How does a binder grip a surface where oily side chains lie among charged ones? This site on a DUF397 domain-containing protein mixes hydrophobic and polar helical residues with loops that carry acidic groups. A partner has to cover the nonpolar parts without leaving the polar ones cut off from hydrogen bonds.

The target sequence: MADIPPNLDWVRAAPEDAEGPGPWIEIAFGEGDDGEAPVYIRETNDPDNVVTTNRRKWDAFVLGVQAGEFDHFVEGLEDAENSAP

The starting binder, a 119-residue nanobody: QVQLQESGGGLVQSGGSLRLSCAASRNIKAFLAIGWYRQAPGNQRELVASILISGTTYYVDSVKGRFTISRDIAENTVYLQMNSLNPEDTAVYYCKGVLFYGTPLVAYWGKGTQVTVSS

This is the structural model for those sequences.
Amino acid sequence: MADIPPNLDWVRAAPEDAEGPGPWIEIAFGEGDDGEAPVYIRETNDPDNVVTTNRRKWDAFVLGVQAGEFDHFVEGLEDAENSAP
Amino acid sequence: QVQLQESGGGLVQSGGSLRLSCAASRNIKAFLAIGWYRQAPGNQRELVASILISGTTYYVDSVKGRFTISRDIAENTVYLQMNSLNPEDTAVYYCKGVLFYGTPLVAYWGKGTQVTVSS
Repeated sequence: MADIPPNLDWVRAAPEDAEGPGPWIEIAFGEGDDGEAPVYIRETNDPDNVVTTNRRKWDAFVLGVQAGEFDHFVEGLEDAENSAP
Repeated sequence: QVQLQESGGGLVQSGGSLRLSCAASRNIKAFLAIGWYRQAPGNQRELVASILISGTTYYVDSVKGRFTISRDIAENTVYLQMNSLNPEDTAVYYCKGVLFYGTPLVAYWGKGTQVTVSS
């Protein structure tokens, strides 16, 4: 039931050349492509602690981030484009 | 560090098509979302289309059926195919990507590319 598949393709949601101590966030997509398909999330410092959600909830969160819903948690919004609102 | 560079803007007649490109300096597979905003004069910047890390695509209602977002992971490029353009699509189009850098979320913006649709 709460078993995590052993052969997940974990993707680090960070630039390839990101440096520093971490932790880094990794995301894996389980089988299926509908809204109930599982999505797995972990931190690299605690990889045995896996959060499980689904495609529908994960995509809604990600879209919210992209659309600015969580801007107070997003760095870099005041970069070069800060002068061109 | 991460840079996004748009290209493909220009002047086109109503009913025409353009394809915008957003080239990333780093692996786009890792972006939680990467996509396009636009800003017309006098308006706020609005989200137009995005492709999410899952592969799911999103479009604002006004462009559904006319615009198609896609990505080429090998080329680190996201495309916006814009068909059936009308003057209301005139705007500067910006590429935006969001990803984790450690635990904080970080956003990157391109410089923008002008799209002008003449009647």

All structures and binding outcomes here come from a prediction model, not from measurement. Residues are numbered sequentially along each chain, not by an antibody scheme. Each step edits the template, meaning the best design so far, and is judged against it.

## Step 1: A33F

Assume A33F is introduced in CDR1: is binding predicted to drop?

No, it is predicted to rise, and this design becomes the template. Alanine reaches only target Q66, whereas phenylalanine also covers V62 and V65 on the same helix. The ring probably helps by burying these valines. The binder also shifts, giving up a salt bridge between its R26 and target D17.

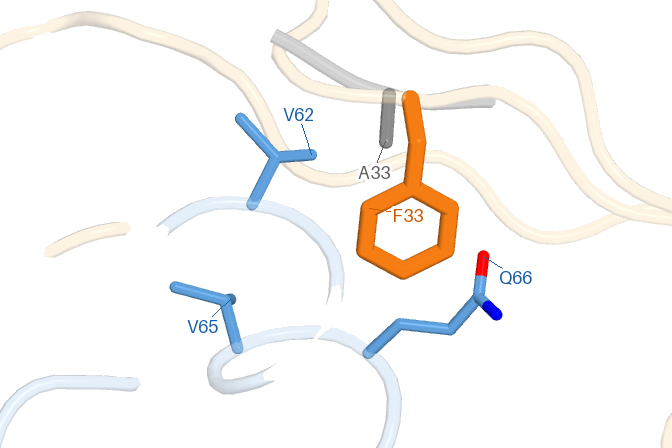
A33F beside target V62, V65 and Q66, with the old side chain gray, the new one orange and target residues blue. Here and below, any dashes link polar atoms that lie close in one sampled model; only those that persist from model to model count as bonds in the text.

## Step 2: S50A+V98D+V106L

Is S50A+V98D+V106L tolerated without loss of affinity?

No, predicted affinity falls sharply. In CDR2, A50 cannot make serine's hydrogen bond to target Q66. In CDR3, D98 bonds to that glutamine instead, and L106 finds no lasting contact. The binder moves, and its F33 leaves target V62 and V65, a loss that new polar contacts apparently cannot repay.

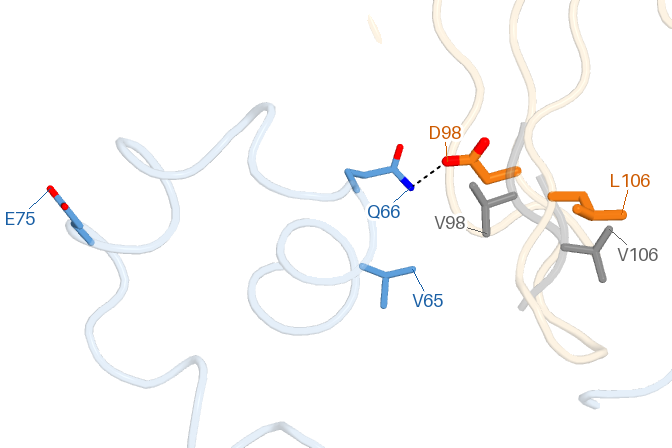
V98D+V106L with target V65, Q66 and E75.

## Step 3: F33A+Y101E+V106A

If the binder carried F33A+Y101E+V106A, would its binding get stronger?

No, it is predicted to weaken. A33 keeps target Q66 but loses V62 and V65. In CDR3, E101 keeps target P15 but loses A14, while A106 stays peripheral. Given step 1, removing the ring at position 33 is the likeliest cause.

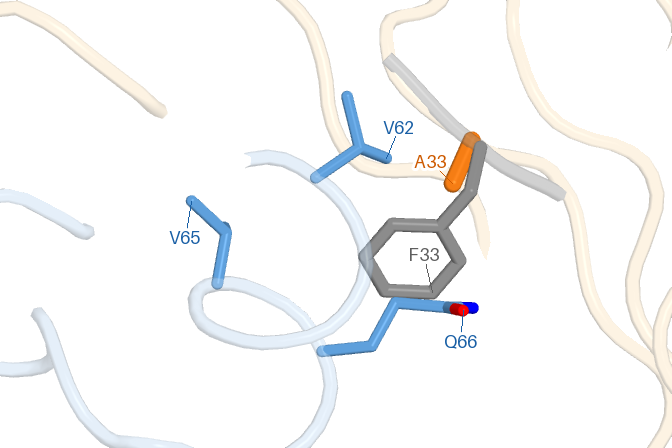
F33A with target V62, V65 and Q66.

## Step 4: S54I+T56A+F100L

Would you expect S54I+T56A+F100L to destabilise the complex?

Yes, severe destabilisation is predicted, with no reliable binding arrangement. In the template, CDR2 residues S54 and T56 hydrogen-bond to target R55 and D59, while F100 in CDR3 rests against target A13, I27 and W58. Removing both hydroxyls plausibly strands the aspartate, though the lost ring may matter too.

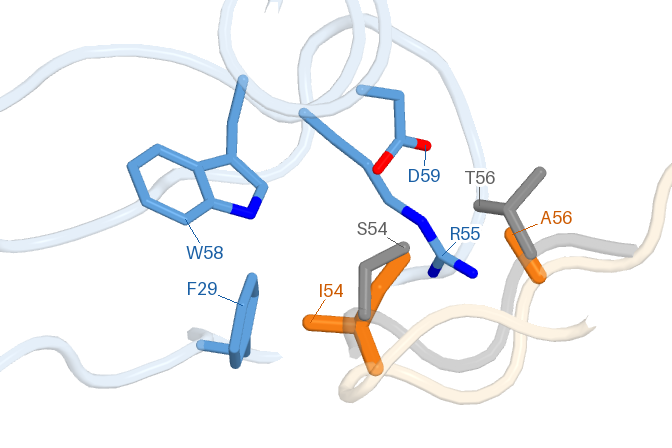
S54I+T56A overlaid on the template's pose, with target F29, R55, W58 and D59.

## Step 5: L105F

Is L105F likely to improve, impair or maintain binding?

It is predicted to maintain it, so the template keeps leucine. This CDR3 residue lies against target V65 and V74 and pairs its backbone with target F73 and E75. Phenylalanine exchanges these contacts for packing against target F61, apparently an even trade.

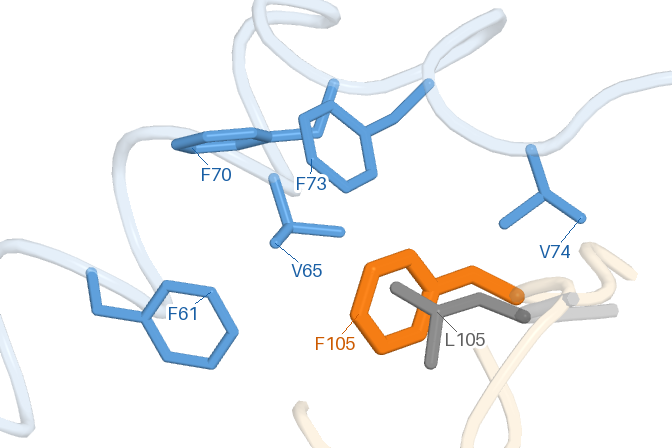
L105F among target F61, V65, F70, F73 and V74.

## Step 6: L32Q+T56L

What does L32Q+T56L do to affinity?

It greatly lowers predicted affinity, and the binder can no longer be placed with confidence. L32 in CDR1 normally sits among target W58, F61, V62 and V65, an oily setting ill suited to glutamine's amide. Leucine at 56 cannot supply threonine's side-chain hydrogen bonds to target R55 and D59. Either mismatch could be responsible.

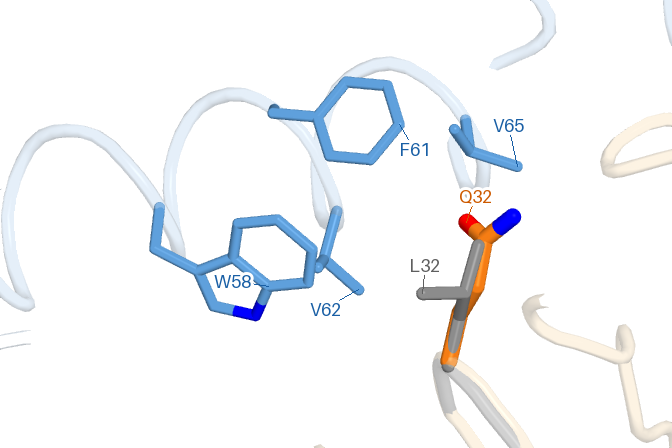
L32Q overlaid on the template's pose, with target W58, F61, V62 and V65.

## Step 7: N27D+L105I

Assume N27D+L105I is introduced: is binding predicted to drop?

No, it is predicted to stay about level, and neither edit is kept. In CDR1, D27 loses asparagine's hydrogen bond to target E16. I105 still covers target V65 and V74, though without leucine's backbone pairing. Together with step 5, this suggests that position 105 accepts several hydrophobic shapes.

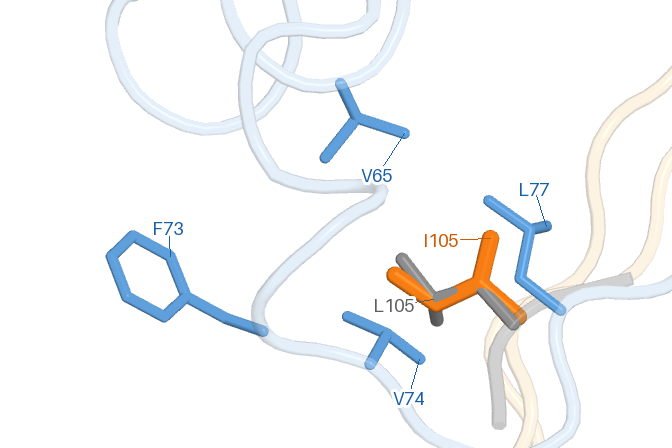
L105I with target V65, F73, V74 and L77.

## Step 8: S50Y

Is S50Y tolerated without loss of affinity?

No, the predicted loss is large, and no dependable complex emerges. The small serine in CDR2 hydrogen-bonds to target Q66. Tyrosine also has a hydroxyl, but holds it at the far end of a bulky ring that probably cannot fit against the helix.

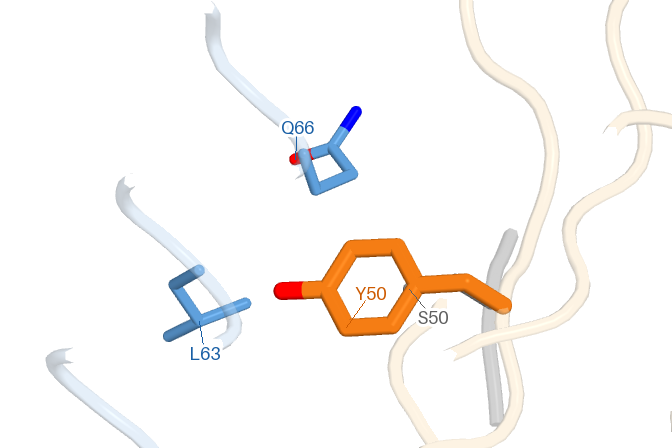
S50Y with target L63 and Q66.

## Step 9: I53E+G55Y+Y101M

If the binder carried I53E+G55Y+Y101M, would it bind more strongly?

No, modelled binding weakens. I53 in CDR2 touches target F29 and W58, but glutamate retains only F29, and its charge is probably unwelcome beside these rings. Binder Y55, like the glycine before it, only grazes target R55. M101 holds target P15 but loses A14, which may add to the cost.

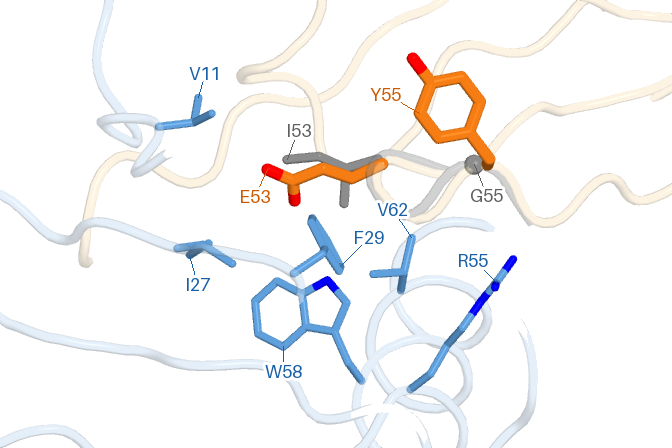
I53E+G55Y with target residues including F29, R55 and W58.

## Step 10: Y58R+Y101E+V106G

Would you expect Y58R+Y101E+V106G to destabilise the complex?

No, the complex is predicted to be stabilised, and all three edits enter the template. In CDR2, R58 settles against target L63, whereas tyrosine merely brushed target Q66. Arginine's long nonpolar stem may suit the leucine, and its charge the generally acidic target. E101 keeps target P15 but not A14, and G106 stays at the margin near target V74 and E75. No single edit can take the credit, and Y101E also appears in the losing step 3.

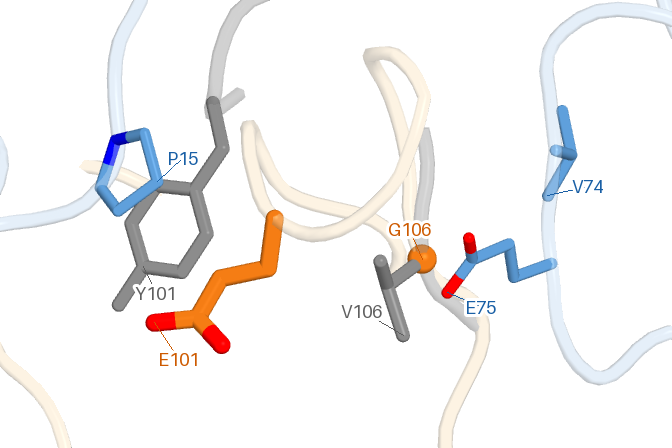
Y101E+V106G with target P15, V74 and E75, the old binder overlaid on the new pose.

## Step 11: R26Y+S54N

Is R26Y+S54N likely to improve, impair or maintain binding?

It is predicted to impair binding badly, leaving the binder's placement uncertain. R26 in CDR1 only skims target E16, but S54 fits against target F29 and R55 and hydrogen-bonds to D59. That makes S54N the stronger suspect: asparagine is polar too, but may be too large.

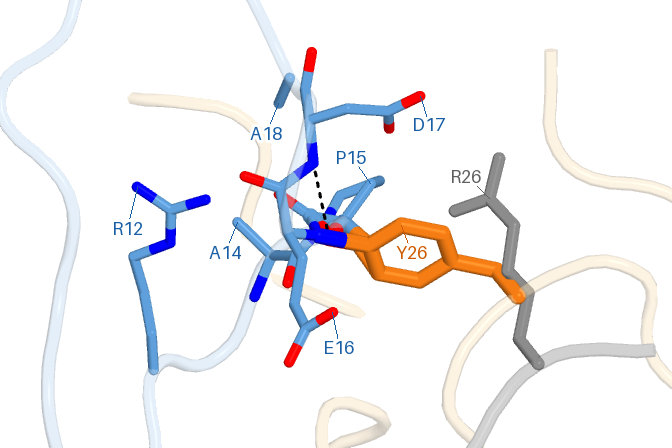
R26Y by the target loop containing A14, P15, E16 and D17.

## Step 12: P104K

What does P104K do to affinity?

It lowers computed affinity steeply. Proline in CDR3 leans on target F73, while lysine leaves that ring to form a salt bridge with target E75. Binder L32 also loses target V62. An exposed charge pair seems a poor substitute for proline's packing and its restraint on the loop.

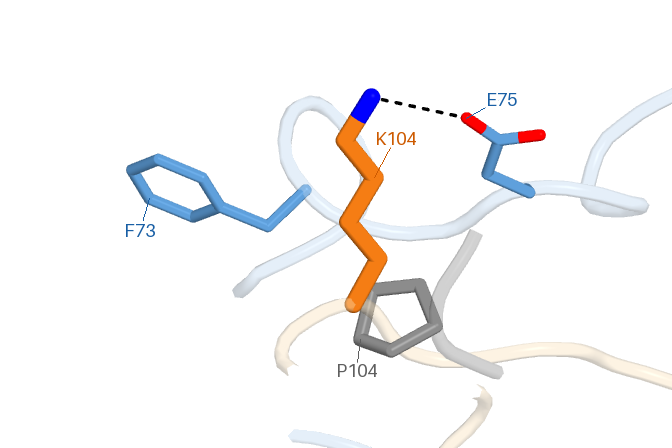
P104K with target F73 and E75.

## Step 13: S50N+T56A+F100Y

Assume S50N+T56A+F100Y is introduced: is binding predicted to drop?

Yes, it is predicted to drop a long way, with no convincing bound structure. The edits enlarge the partner of target Q66, remove the hydroxyl serving target R55 and D59, and add a hydroxyl to the ring on target A13 and A14. Losing T56 echoes steps 4 and 6, although each also changes other positions.

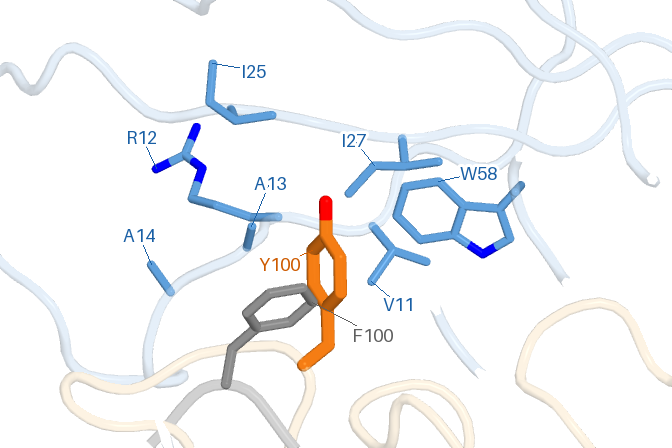
F100Y overlaid on the template's pose, with target residues including A13, A14, I27 and W58.

## Step 14: L52V

Is L52V tolerated without loss of affinity?

No, much of the predicted affinity goes, along with any well-defined placement. L52 in CDR2 spans target D59, V62 and L63. Valine is also hydrophobic, but is shorter and branches nearer the backbone, so it probably cannot reach across this patch.

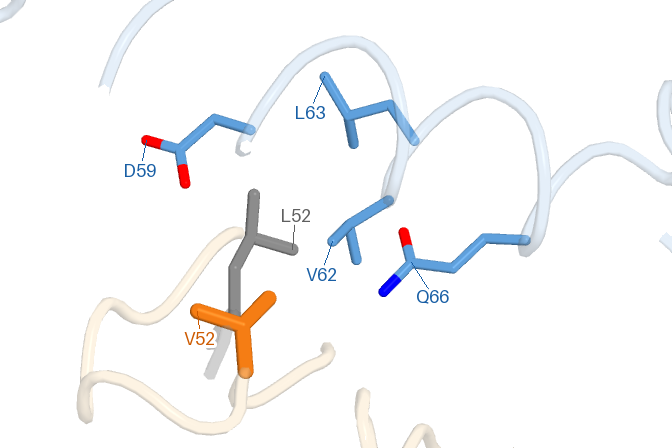
L52V with target D59, V62, L63 and Q66.

## Step 15: S50N+R58V

If the binder carried S50N+R58V, would its binding get stronger?

No, it is expected to weaken. N50 preserves the hydrogen bond to target Q66, but V58 hardly reaches target L63, where arginine rested. Lost reach is a reasonable explanation, though asparagine may carry its own cost. Because this complex still forms in the model, S50N alone probably does not explain step 13.

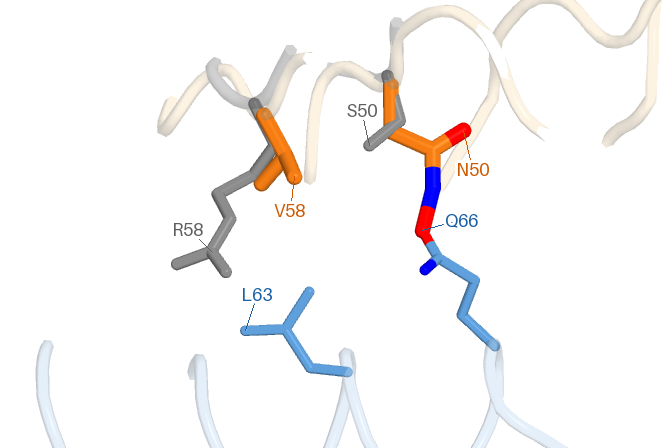
S50N+R58V with target L63 and Q66.

## Step 16: F33A+G55I+R58Y

Would you expect F33A+G55I+R58Y to destabilise the complex?

Yes, predicted stability falls greatly. A33 again uncovers target V62 and V65, the clearest loss. Y58 maintains contact with target L63, and I55 has no lasting partner. Replacing glycine might also strain CDR2, but the contacts do not show this.

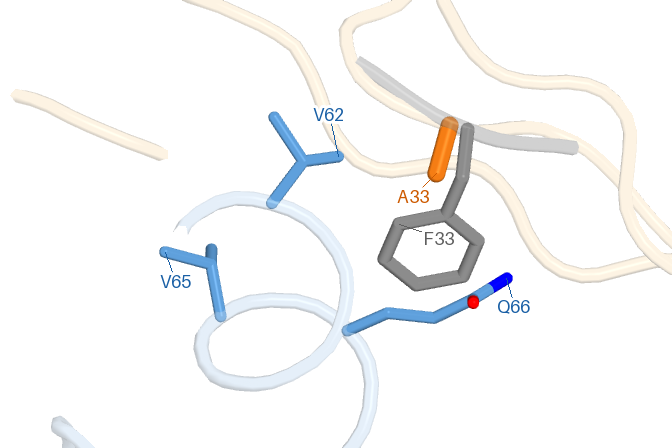
F33A against target V62, V65 and Q66.

## Step 17: F33Y+T57I

Is F33Y+T57I likely to improve, impair or maintain binding?

It is predicted to improve binding, and both edits join the template. Y33 keeps a ring on target V62 and Q66, though not V65. Position 57 in CDR2 makes no persistent target contact before or after. Elsewhere, binder E101 gains a hydrogen bond to the backbone of target E16. These contacts do not clearly explain the gain or assign it to either edit.

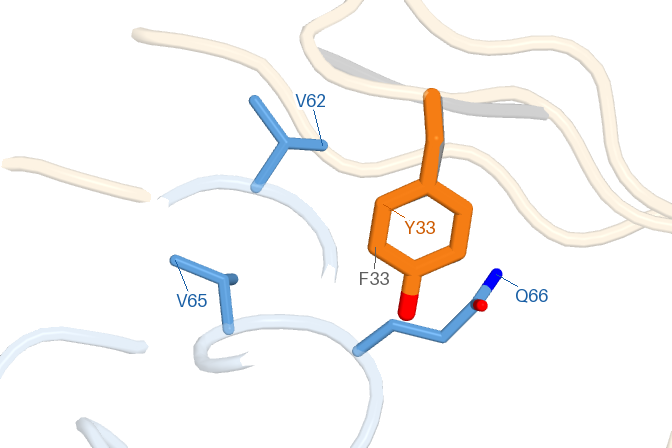
F33Y with target V62, V65 and Q66.

## Step 18: Y33F+I53N+P104A

What does Y33F+I53N+P104A do to affinity?

It lowers predicted affinity, so the template stands. F33 regains target V65, but N53 replaces packing on target W58 with a hydrogen bond, and A104 nearly loses target F73. The binder shifts, breaking the backbone pairing of its A107 with target E75. As in steps 9 and 12, reduced nonpolar contact at 53 or 104 may contribute.

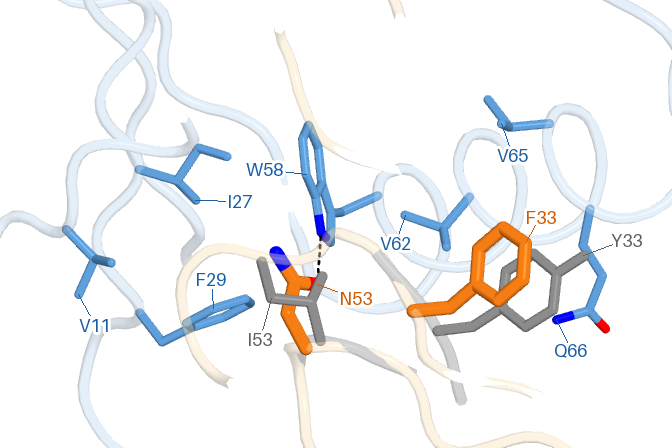
Y33F+I53N with target residues including F29, W58, V62, V65 and Q66.

## What does this target want from a binder?

The best design comes from step 17: QVQLQESGGGLVQSGGSLRLSCAASRNIKAFLYIGWYRQAPGNQRELVASILISGTIRYVDSVKGRFTISRDIAENTVYLQMNSLNPEDTAVYYCKGVLFEGTPLGAYWGKGTQVTVSS

It carries A33Y+T57I+Y58R+Y101E+V106G and is predicted to bind far better than the start, with moderate confidence in the modelled interface.

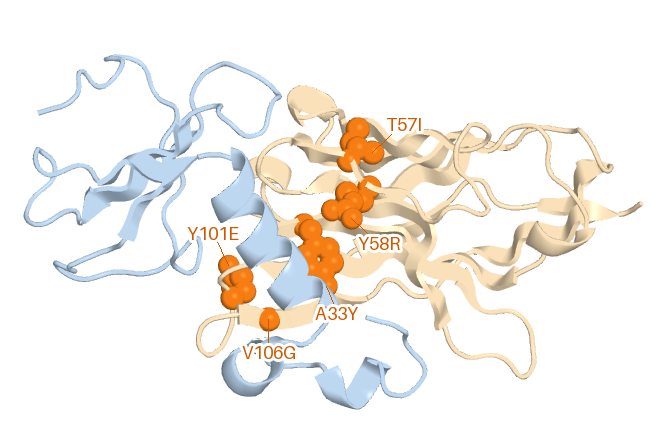
The final complex, with the target pale blue, the binder pale orange and side chains that differ from the start as orange spheres.

The predictions favor close coverage of the target helix around V62, L63 and Q66. The firmest evidence, from single edits, supports an aromatic ring at binder position 33, leucine's reach at 52, and a small residue such as serine at 50. It also supports proline at 104, beside target F73.

Combined edits suggest, less directly, keeping the small hydroxyls of binder S54 and T56 by target R55 and D59, and hydrophobic side chains at binder positions 32, 53 and 100. Arginine at 58 belongs to a favored combination, while position 105 accepts leucine, isoleucine or phenylalanine.

The predictions disfavor a bulky ring at 50, shortening at 33 or 52, and variants that put polar groups at 32 or 53 or remove the hydroxyl at 56. Here, a new hydrogen bond or salt bridge does not appear to make up for lost hydrophobic packing.